Client: My target is a bacterial sugar isomerase, TDP-4-oxo-6-deoxy-alpha-D-glucose-3,4-oxoisomerase, and my binder is a nanobody.

Target sequence: MRGGHAFKEQREFIVALSGSFNVFVDDGIHKQSFSLNRSYYGLYIPCGLWRQMENFSTNALALVLSSTKFIESDYIRDYNAFLKYRREYEKQHI

Starting nanobody: QVQLQESGGGLVQAGGSLRLSCAASGRTFSLSKMAWFRQTPGKEREFVAAIYPKVDKTLYADSVKGRLTISRGNAKNTVSLQMNVLKPDDTAVYYCAARERPFSLRMKYWGQGTQVTVSS

Modelled complex:
């Protein structure tokens, strides 16, 4: 597992600088994989989504841009904890 | 675009039952979530229940679990809220809401609401 986690507030933008890889995204209900294989576009990851990167090509180089500096309390590293967190989020009207 | 229309509200005695319906029209195949919210005057809208049509899952607020049931309605693109053992505290305007895309955070479409009044 590479980069499997979610953020409560932090947002990310992921670009393949070289090669290719997949970004798996999970909102606790739906799942989707996105292929990144060009350096002129990327994938925006809002807060509250579980994401991990997979299927790296031999020459893959990922750039990950973050909206904030490292804040340990913002990470959700356990998938079951993420599911619990997301369930509560889905009960909001915003 | 998606339009939502609630129906089935009304006056009911405490302990009674009521069935709300929400009909969705327009580009309904794109919906990832349909939900019921309720609101009393002076308070924020409160989540009641949701259904996720693409994965056939449901979610309930703790306060209504076991009494209220969200399900697919009889008509296509319809969602129902079966409300049993109603209490005066269930009095509110009930809104149907829908979200178009998975991974989106906010509800995009809202109905006008239907009043439910539970008398003692």
């Amino acid at each position: 597992m590479r980069g499997g986690h979610a953020f409560k507030e932090q947002r990310e933008f992921i670009v393949a600088l070289s090669g290719s890889f997949n970004v798996f995204v999970d909102d606790g209900i739906h799942k989707q994989s996105f292929s990144l294989n060009r350096s002129y576009y990327g994938l925006y990851i809002p807060c509250g989504l579980w994401r991990q990167m997979e299927n790296f090509s031999t020459n893959a180089l990922a750039l990950v841009l973050s909206s904030t500096k490292f804040i340990e309390s913002d990470y959700i590293r356990d998938y079951n904890a993420f599911l619990k967190y997301r369930r509560e989020y889905e009960k909001q009207h915003i | 675009q998606v339009q939502l229309q609630e129906s089935g509200g009304g006056l009911v005695q405490a302990g009674g039952s009521l069935r709300l319906s929400c009909a969705a029209s327009g580009r309904t195949f794109s919906l990832s979530k349909m939900a019921w919210f309720r609101q009393t005057p002076g308070k924020e809208r409160e989540f009641v229940a949701a259904i996720y049509p693409k994965v056939d899952k449901t979610l309930y607020a703790d306060s209504v679990k076991g009494r209220l049931t969200i399900s697919r309605g009889n008509a296509k693109n319809t969602v129902s809220l079966q409300m049993n053992v109603l209490k005066p505290d269930d009095t509110a305007v009930y809104y149907c809401a829908a979200r178009e895309r998975p991974f989106s955070l906010r509800m995009k479409y809202w109905g006008q609401g239907t009043q439910v009044t539970v008398s003692s």

What is the site like?

Consultant: It spans a target helix carrying R86, E90 and K91, the tail residues H93 and I94, and a patch of strands and loops including V25, I29, H30, F34 and L49. Initially, the nanobody's K33, Y52 and R99 meet E90, while its F103, in CDR3, lies on the patch. Numbering is sequential along each chain, without an antibody scheme. All structures and effects on binding here are computed from a prediction of the interface, not measured.

Client: What do Y52K and K54M do in CDR2?

Consultant: Predicted binding is much weaker. Y52 rests against target I29 and E90 and hydrogen-bonds to E90, whereas K54 only grazes target H30. The mutant cannot be placed reliably, and losing the tyrosine seems the likelier cause.

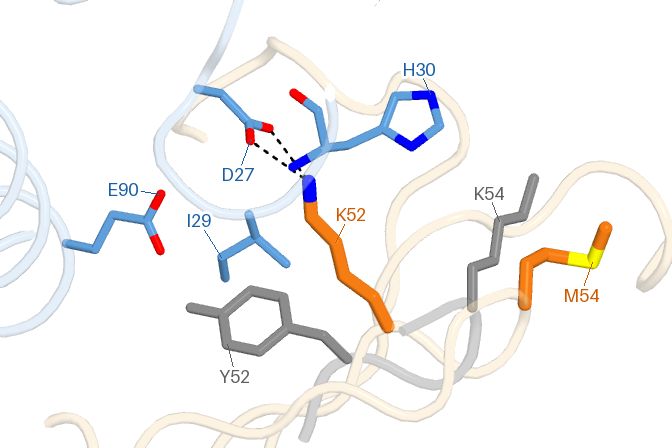
Y52K and K54M near target D27, I29, H30 and E90, with old side chains gray, new ones orange and target residues blue. Dashes in these pictures mark polar contacts in a single prediction; a bond that most other predictions lack is treated as absent in the text.

Client: And Y52F with S104R?

Consultant: Expected affinity is about the same, so the starting sequence remains the working design. F52 loses the hydrogen bond but still touches target I29 and E90, adding H30. R104 reaches target P46 and makes a backbone hydrogen bond to R86. The ring at 52 may matter more than its hydroxyl, although R104 could be compensating.

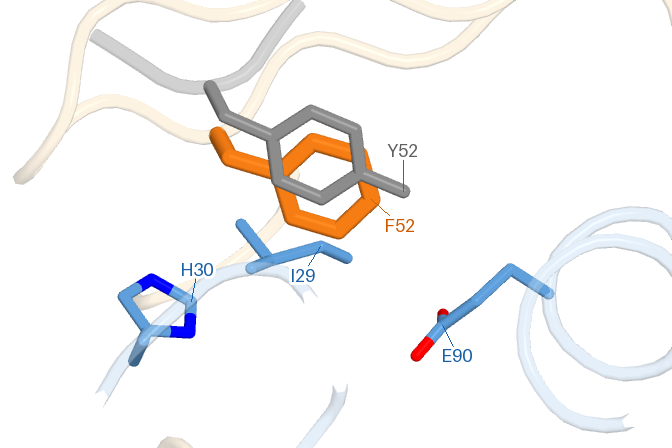
Y52F beside target I29, H30 and E90.

Client: What about T58L, L59M and R101G?

Consultant: These are expected to enhance affinity, and they enter the working design. In CDR2, M59 keeps leucine's contacts with target E90 and K91 but leaves R87, while binder F103 gains target F34. Positions 58 and 101 have no stable contact before or after, so the contacts single out no responsible mutation.

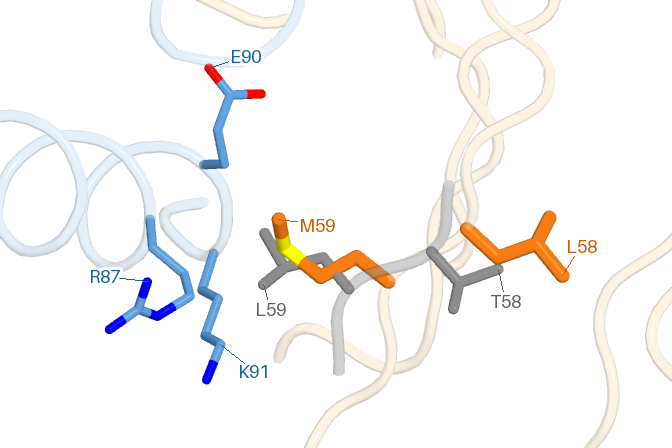
L59M and T58L with target R87, E90 and K91.

Client: On that background, how do Y52N, P102N and F103E fare?

Consultant: They are expected to hurt badly, leaving no dependable pose. Beforehand, P102 touches target H30, and F103 lies against target V25, D26, D27, H30, Q32, F34 and L49. Glutamate probably suits that greasy, partly acidic surface poorly, but the ring at binder position 52 disappears too.

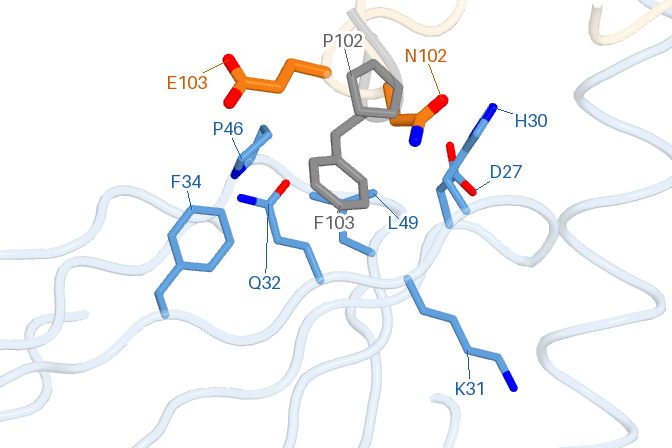
F103E and P102N laid onto the earlier pose, near target D27, H30, F34 and L49.

Client: Suppose the mutations are K33R, Y52I and F103S?

Consultant: Predicted binding is far weaker, and the placement becomes uncertain. K33 normally forms a salt bridge with target E90 and hydrogen-bonds to its backbone. Arginine keeps the charge, but cannot be judged separately when both aromatic rings are also removed.

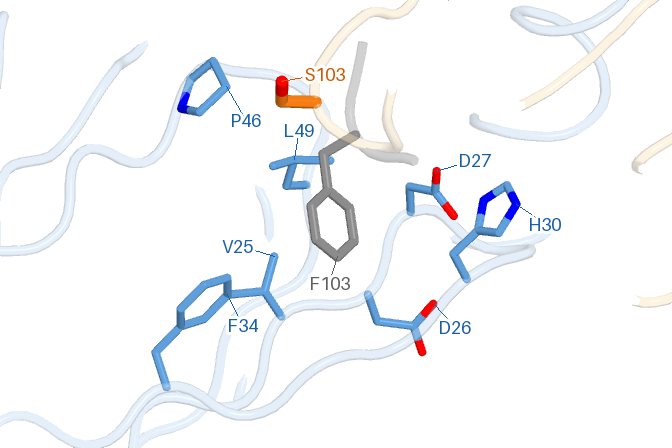
F103S laid onto the earlier pose, near target V25, D27, F34 and L49.

Client: How about R106I and M107W in CDR3?

Consultant: That pair is expected to reduce affinity sharply. R106 leans on target I94, and M107 just brushes H93 and I94. Tryptophan might crowd the tail, though there is no trustworthy mutant pose to confirm it.

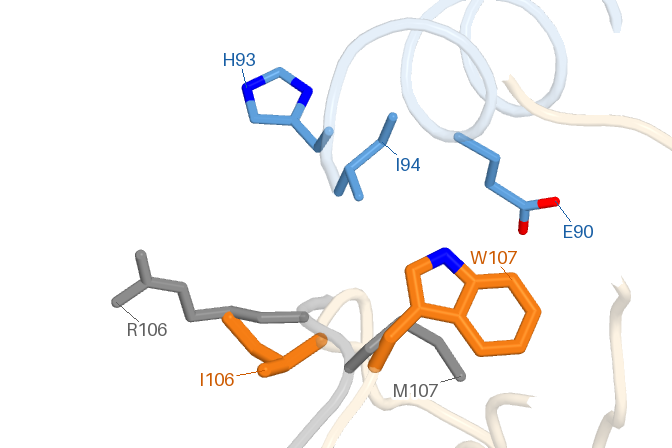
M107W and R106I near target E90, H93 and I94.

Client: What happens with S32Y, F103T and M107K?

Consultant: Predicted binding is weaker. None of the new side chains holds a target contact, so F103's broad packing is gone. The nanobody shifts, and its K33 picks up target H93 and I94, apparently too little compensation.

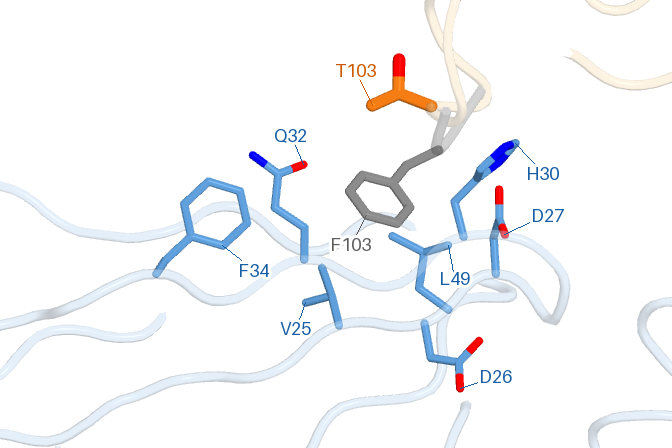
F103T with target V25, H30, F34 and L49.

Client: And Y52Q, P102S and F103L?

Consultant: Expected affinity falls steeply, with no reliable pose. Leucine is hydrophobic but lacks phenylalanine's flat face, which may matter on the patch. The binder side chains touching target I29, E90 and H30 also change, so the blame cannot be assigned.

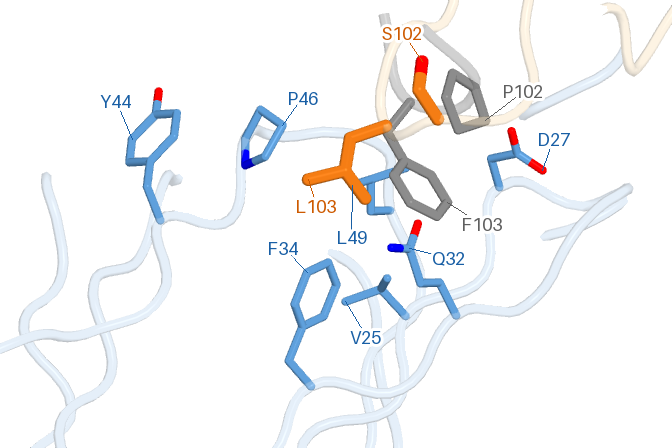
F103L and P102S near target V25, Q32, F34 and L49.

Client: What of R99S, F103Y and L105F?

Consultant: This design is predicted to bind much more weakly, and its position is unresolved. Serine cannot replace R99's salt bridge to target E90, tyrosine brings a hydroxyl to the patch, and F105 adds bulk where leucine meets target C47 and Y89. Any of these could contribute.

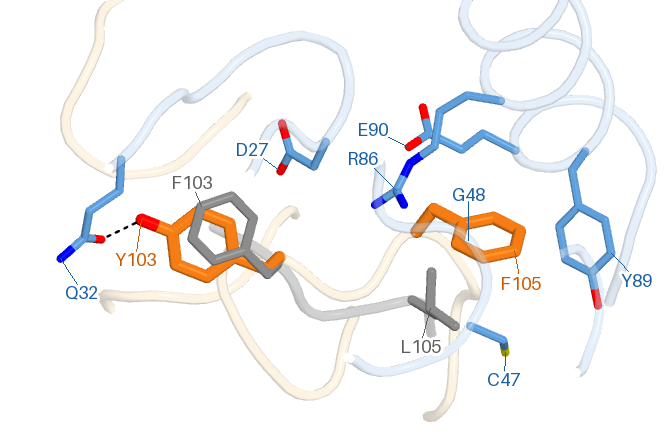
F103Y and L105F near target D27, Q32, C47 and Y89.

Client: What do P102L and L105R do?

Consultant: They are expected to help, and both join the working design. L102 extends proline's contact with target H30 to D27 and K31. Binder F103 leaves target V25, D27 and H30 and gains L43 and P46. R105 keeps target C47 and Y89 and adds R86, despite their shared positive charge. Wider packing plausibly outweighs that repulsion.

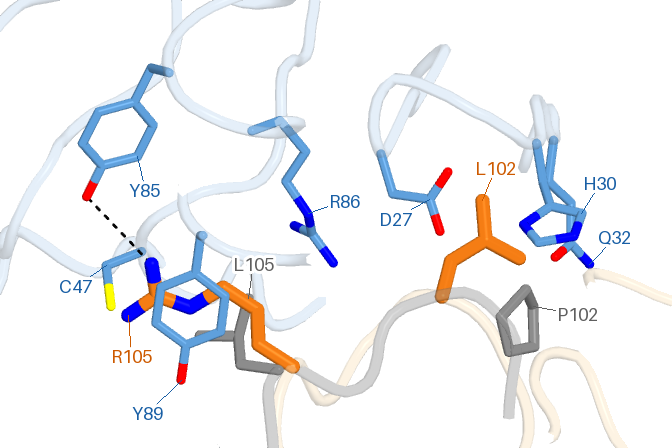
L105R and P102L with target D27, H30, C47, R86 and Y89.

Client: From there, what about V55D and L102N?

Consultant: Predicted binding is much weaker. D55 exchanges packing against target H30 for a hydrogen bond, but N102 keeps none of leucine's contacts. The pose moves, costing binder Y52 its packing on target E90 and binder M59 its contact with K91. New polar contacts seem not to repay that loss.

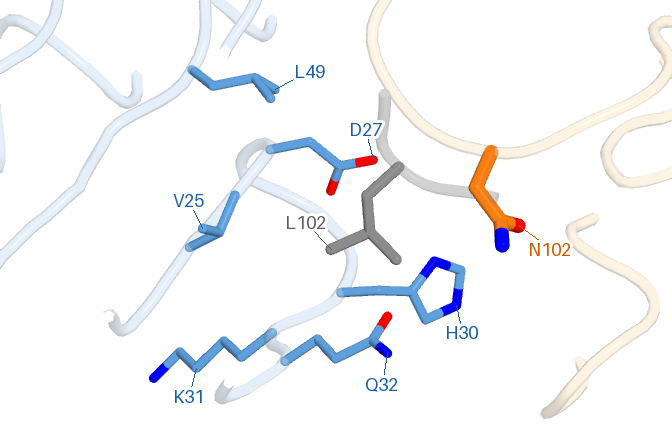
L102N near target D27, H30 and K31.

Client: And K57P, R99K and L102I?

Consultant: Together they are expected to reduce affinity greatly. P57 settles against target I29, and I102 touches more of the patch than leucine does. However, K99 loses the salt bridge to target E90 while staying near positive R86, and binder D62 loses its bridge to target K91. Those lost charge pairs may be decisive.

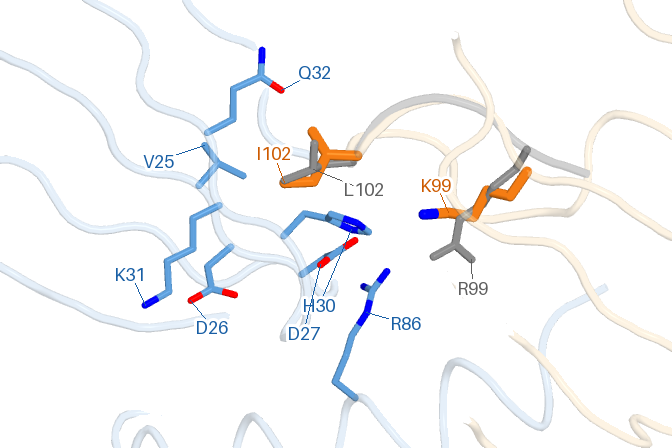
L102I and R99K with target D27, H30, K31 and R86.

Client: What if L102N comes with K57I?

Consultant: The pair is expected to hurt. Position 57 still only skims target I29, while N102 retains H30 but loses D27 and K31. Binder D62's salt bridge goes as well. These L102N designs are consistent with a preference for nonpolar packing here.

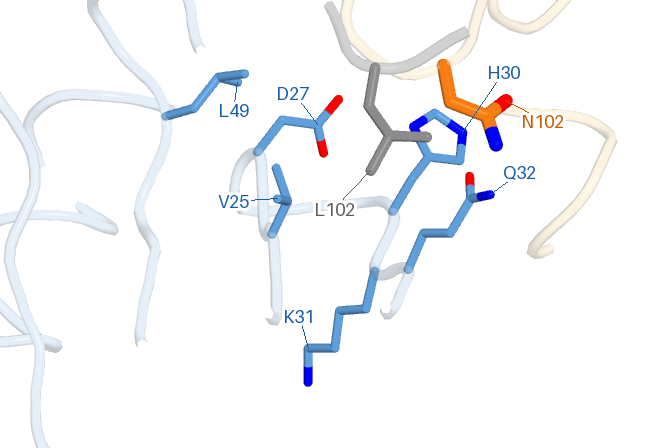
L102N beside target D27, H30, K31 and Q32.

Client: How do F103I, S104T and R106K compare with the working design?

Consultant: Their predicted binding is far weaker. I103 keeps target P46 but gives up F34, L43 and L49. Position 104 has no persistent contact either way, and K106 touches target I94 just as arginine does, which points toward the missing ring.

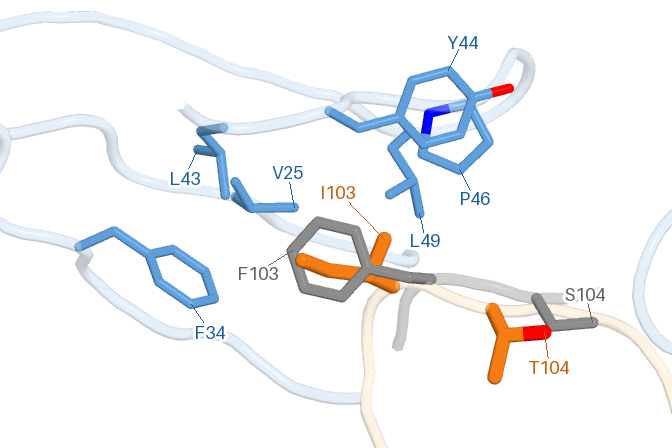
F103I and S104T near target F34, L43, P46 and L49.

Client: What about E100Y, R105L and M107I?

Consultant: Predicted binding is stronger, and this becomes the working design. None of the new residues touches the target steadily: position 105 leaves target C47, R86 and Y89, and 107 leaves I94. Instead the pose shifts, with binder K33 hydrogen-bonding to the backbone of target H93, and K33 and A97 meeting target I94. The benefit looks indirect, perhaps including less repulsion from target R86.

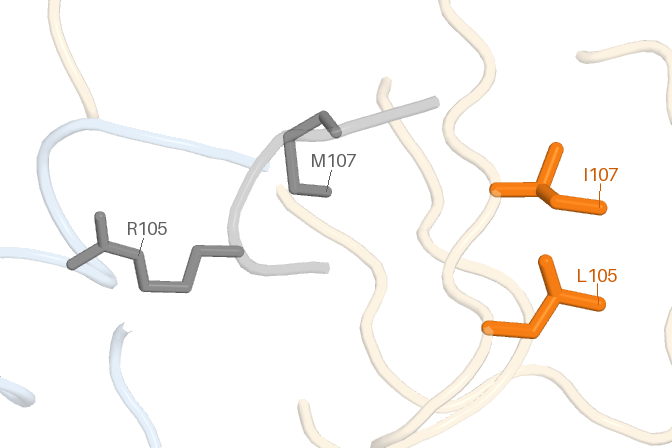
R105L and M107I, with the old binder laid onto the new pose.

Client: What follows from adding A35V, A98Q and S104G?

Consultant: A large loss of affinity is expected, with no credible pose. Both alanines lightly touch target I94, so larger residues may crowd it. Glycine also removes the hydroxyl through which S104 now hydrogen-bonds to the backbone of target Y44, and could loosen CDR3.

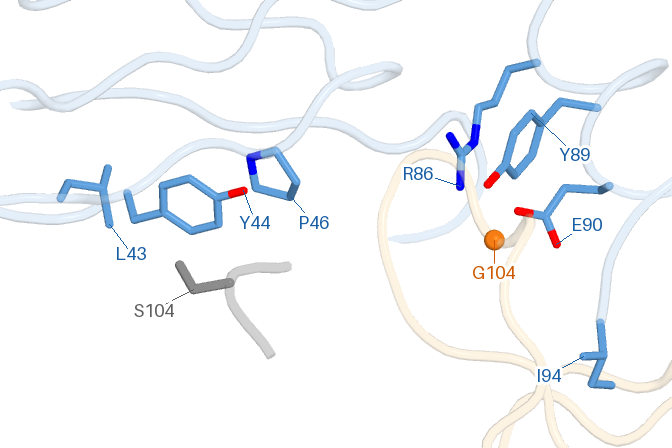
S104G laid onto the earlier pose, near target L43, Y44 and P46.

Client: And S32R, V55Y and A97S?

Consultant: They are expected to hurt considerably. R32 gains salt bridges to target D27 and E90, though it approaches positive R86, and Y55 adds target I29 to valine's H30 contact. Yet binder positions 97, 33 and 37 all lose target I94. Holding the tail may be worth more than the added bridges.

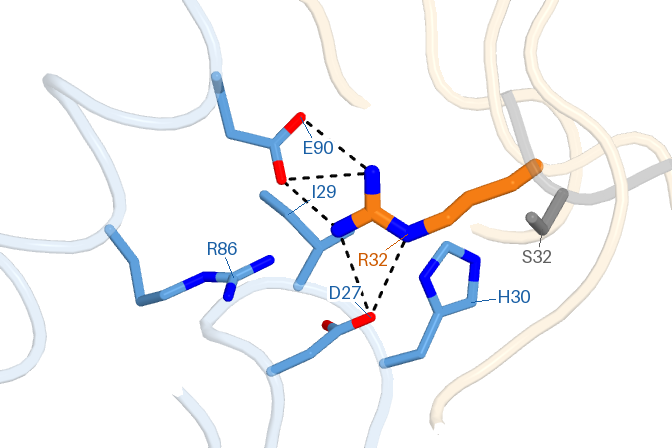
S32R among target D27, H30, R86 and E90.

Client: What do L102I and K108G change?

Consultant: Predicted binding is essentially unchanged, and the working design stays. I102 touches target H30 as leucine does, G108 nearly lets go of I94, and binder S104 trades its hydrogen bond to target Y44 for contact with P46. Neither that bond nor the lysine appears essential.

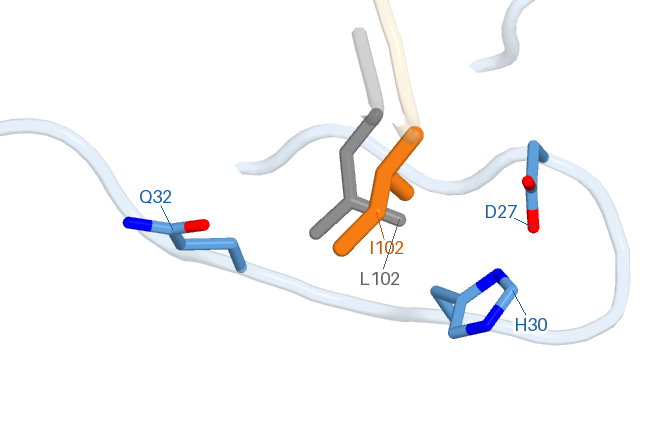
L102I beside target D27, H30 and Q32.

Client: How about S32Y, Y52D and F103V?

Consultant: Predicted binding is far weaker, and no convincing placement emerges. S32 only grazes target H30, but Y52 holds target I29 and E90, and F103 spans much of the patch. Aspartate at 52 may repel the likewise negative E90, and valine is probably too small to cover what phenylalanine does, though their effects cannot be separated.

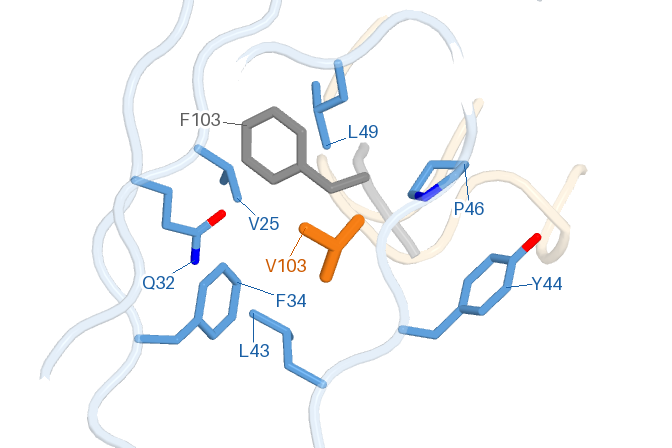
F103V near target V25, F34, L43 and L49.

Client: Which design comes out best overall?

Consultant: The one carrying T58L, L59M, E100Y, R101G, P102L and M107I, with position 105 back at leucine. Its predicted binding is much stronger than the start's, and its interface is modelled with confidence.

Final sequence: QVQLQESGGGLVQAGGSLRLSCAASGRTFSLSKMAWFRQTPGKEREFVAAIYPKVDKLMYADSVKGRLTISRGNAKNTVSLQMNVLKPDDTAVYYCAARYGLFSLRIKYWGQGTQVTVSS

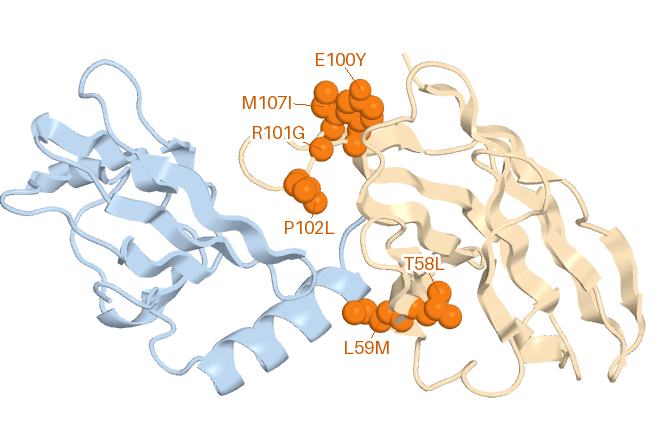
The final complex, with the target pale blue, the binder pale orange and side chains differing from the start as orange spheres.

Client: So what does this target want from a binder?

Consultant: The predictions favor phenylalanine at binder position 103, spread over the patch around target V25, F34 and L49. Every design replacing it fares worse, although always alongside other mutations. Next door at 102, they favor a nonpolar residue such as leucine, with isoleucine apparently tolerated.

Around target E90, they favor salt bridges from binder K33 and R99, plus an aromatic ring at 52. Binder M59 and F47 cover target K91, and V55 covers target H30. At the tail, the preferred pose gathers binder K33, F37, A97 and W110 around target I94.

Because the mutations come in groups, these preferences are inferences. With that caution, the predictions argue against removing the rings at binder positions 52 and 103, putting asparagine at 102, crowding the target's tail, or gaining new contacts at the expense of the hold on target E90 and I94.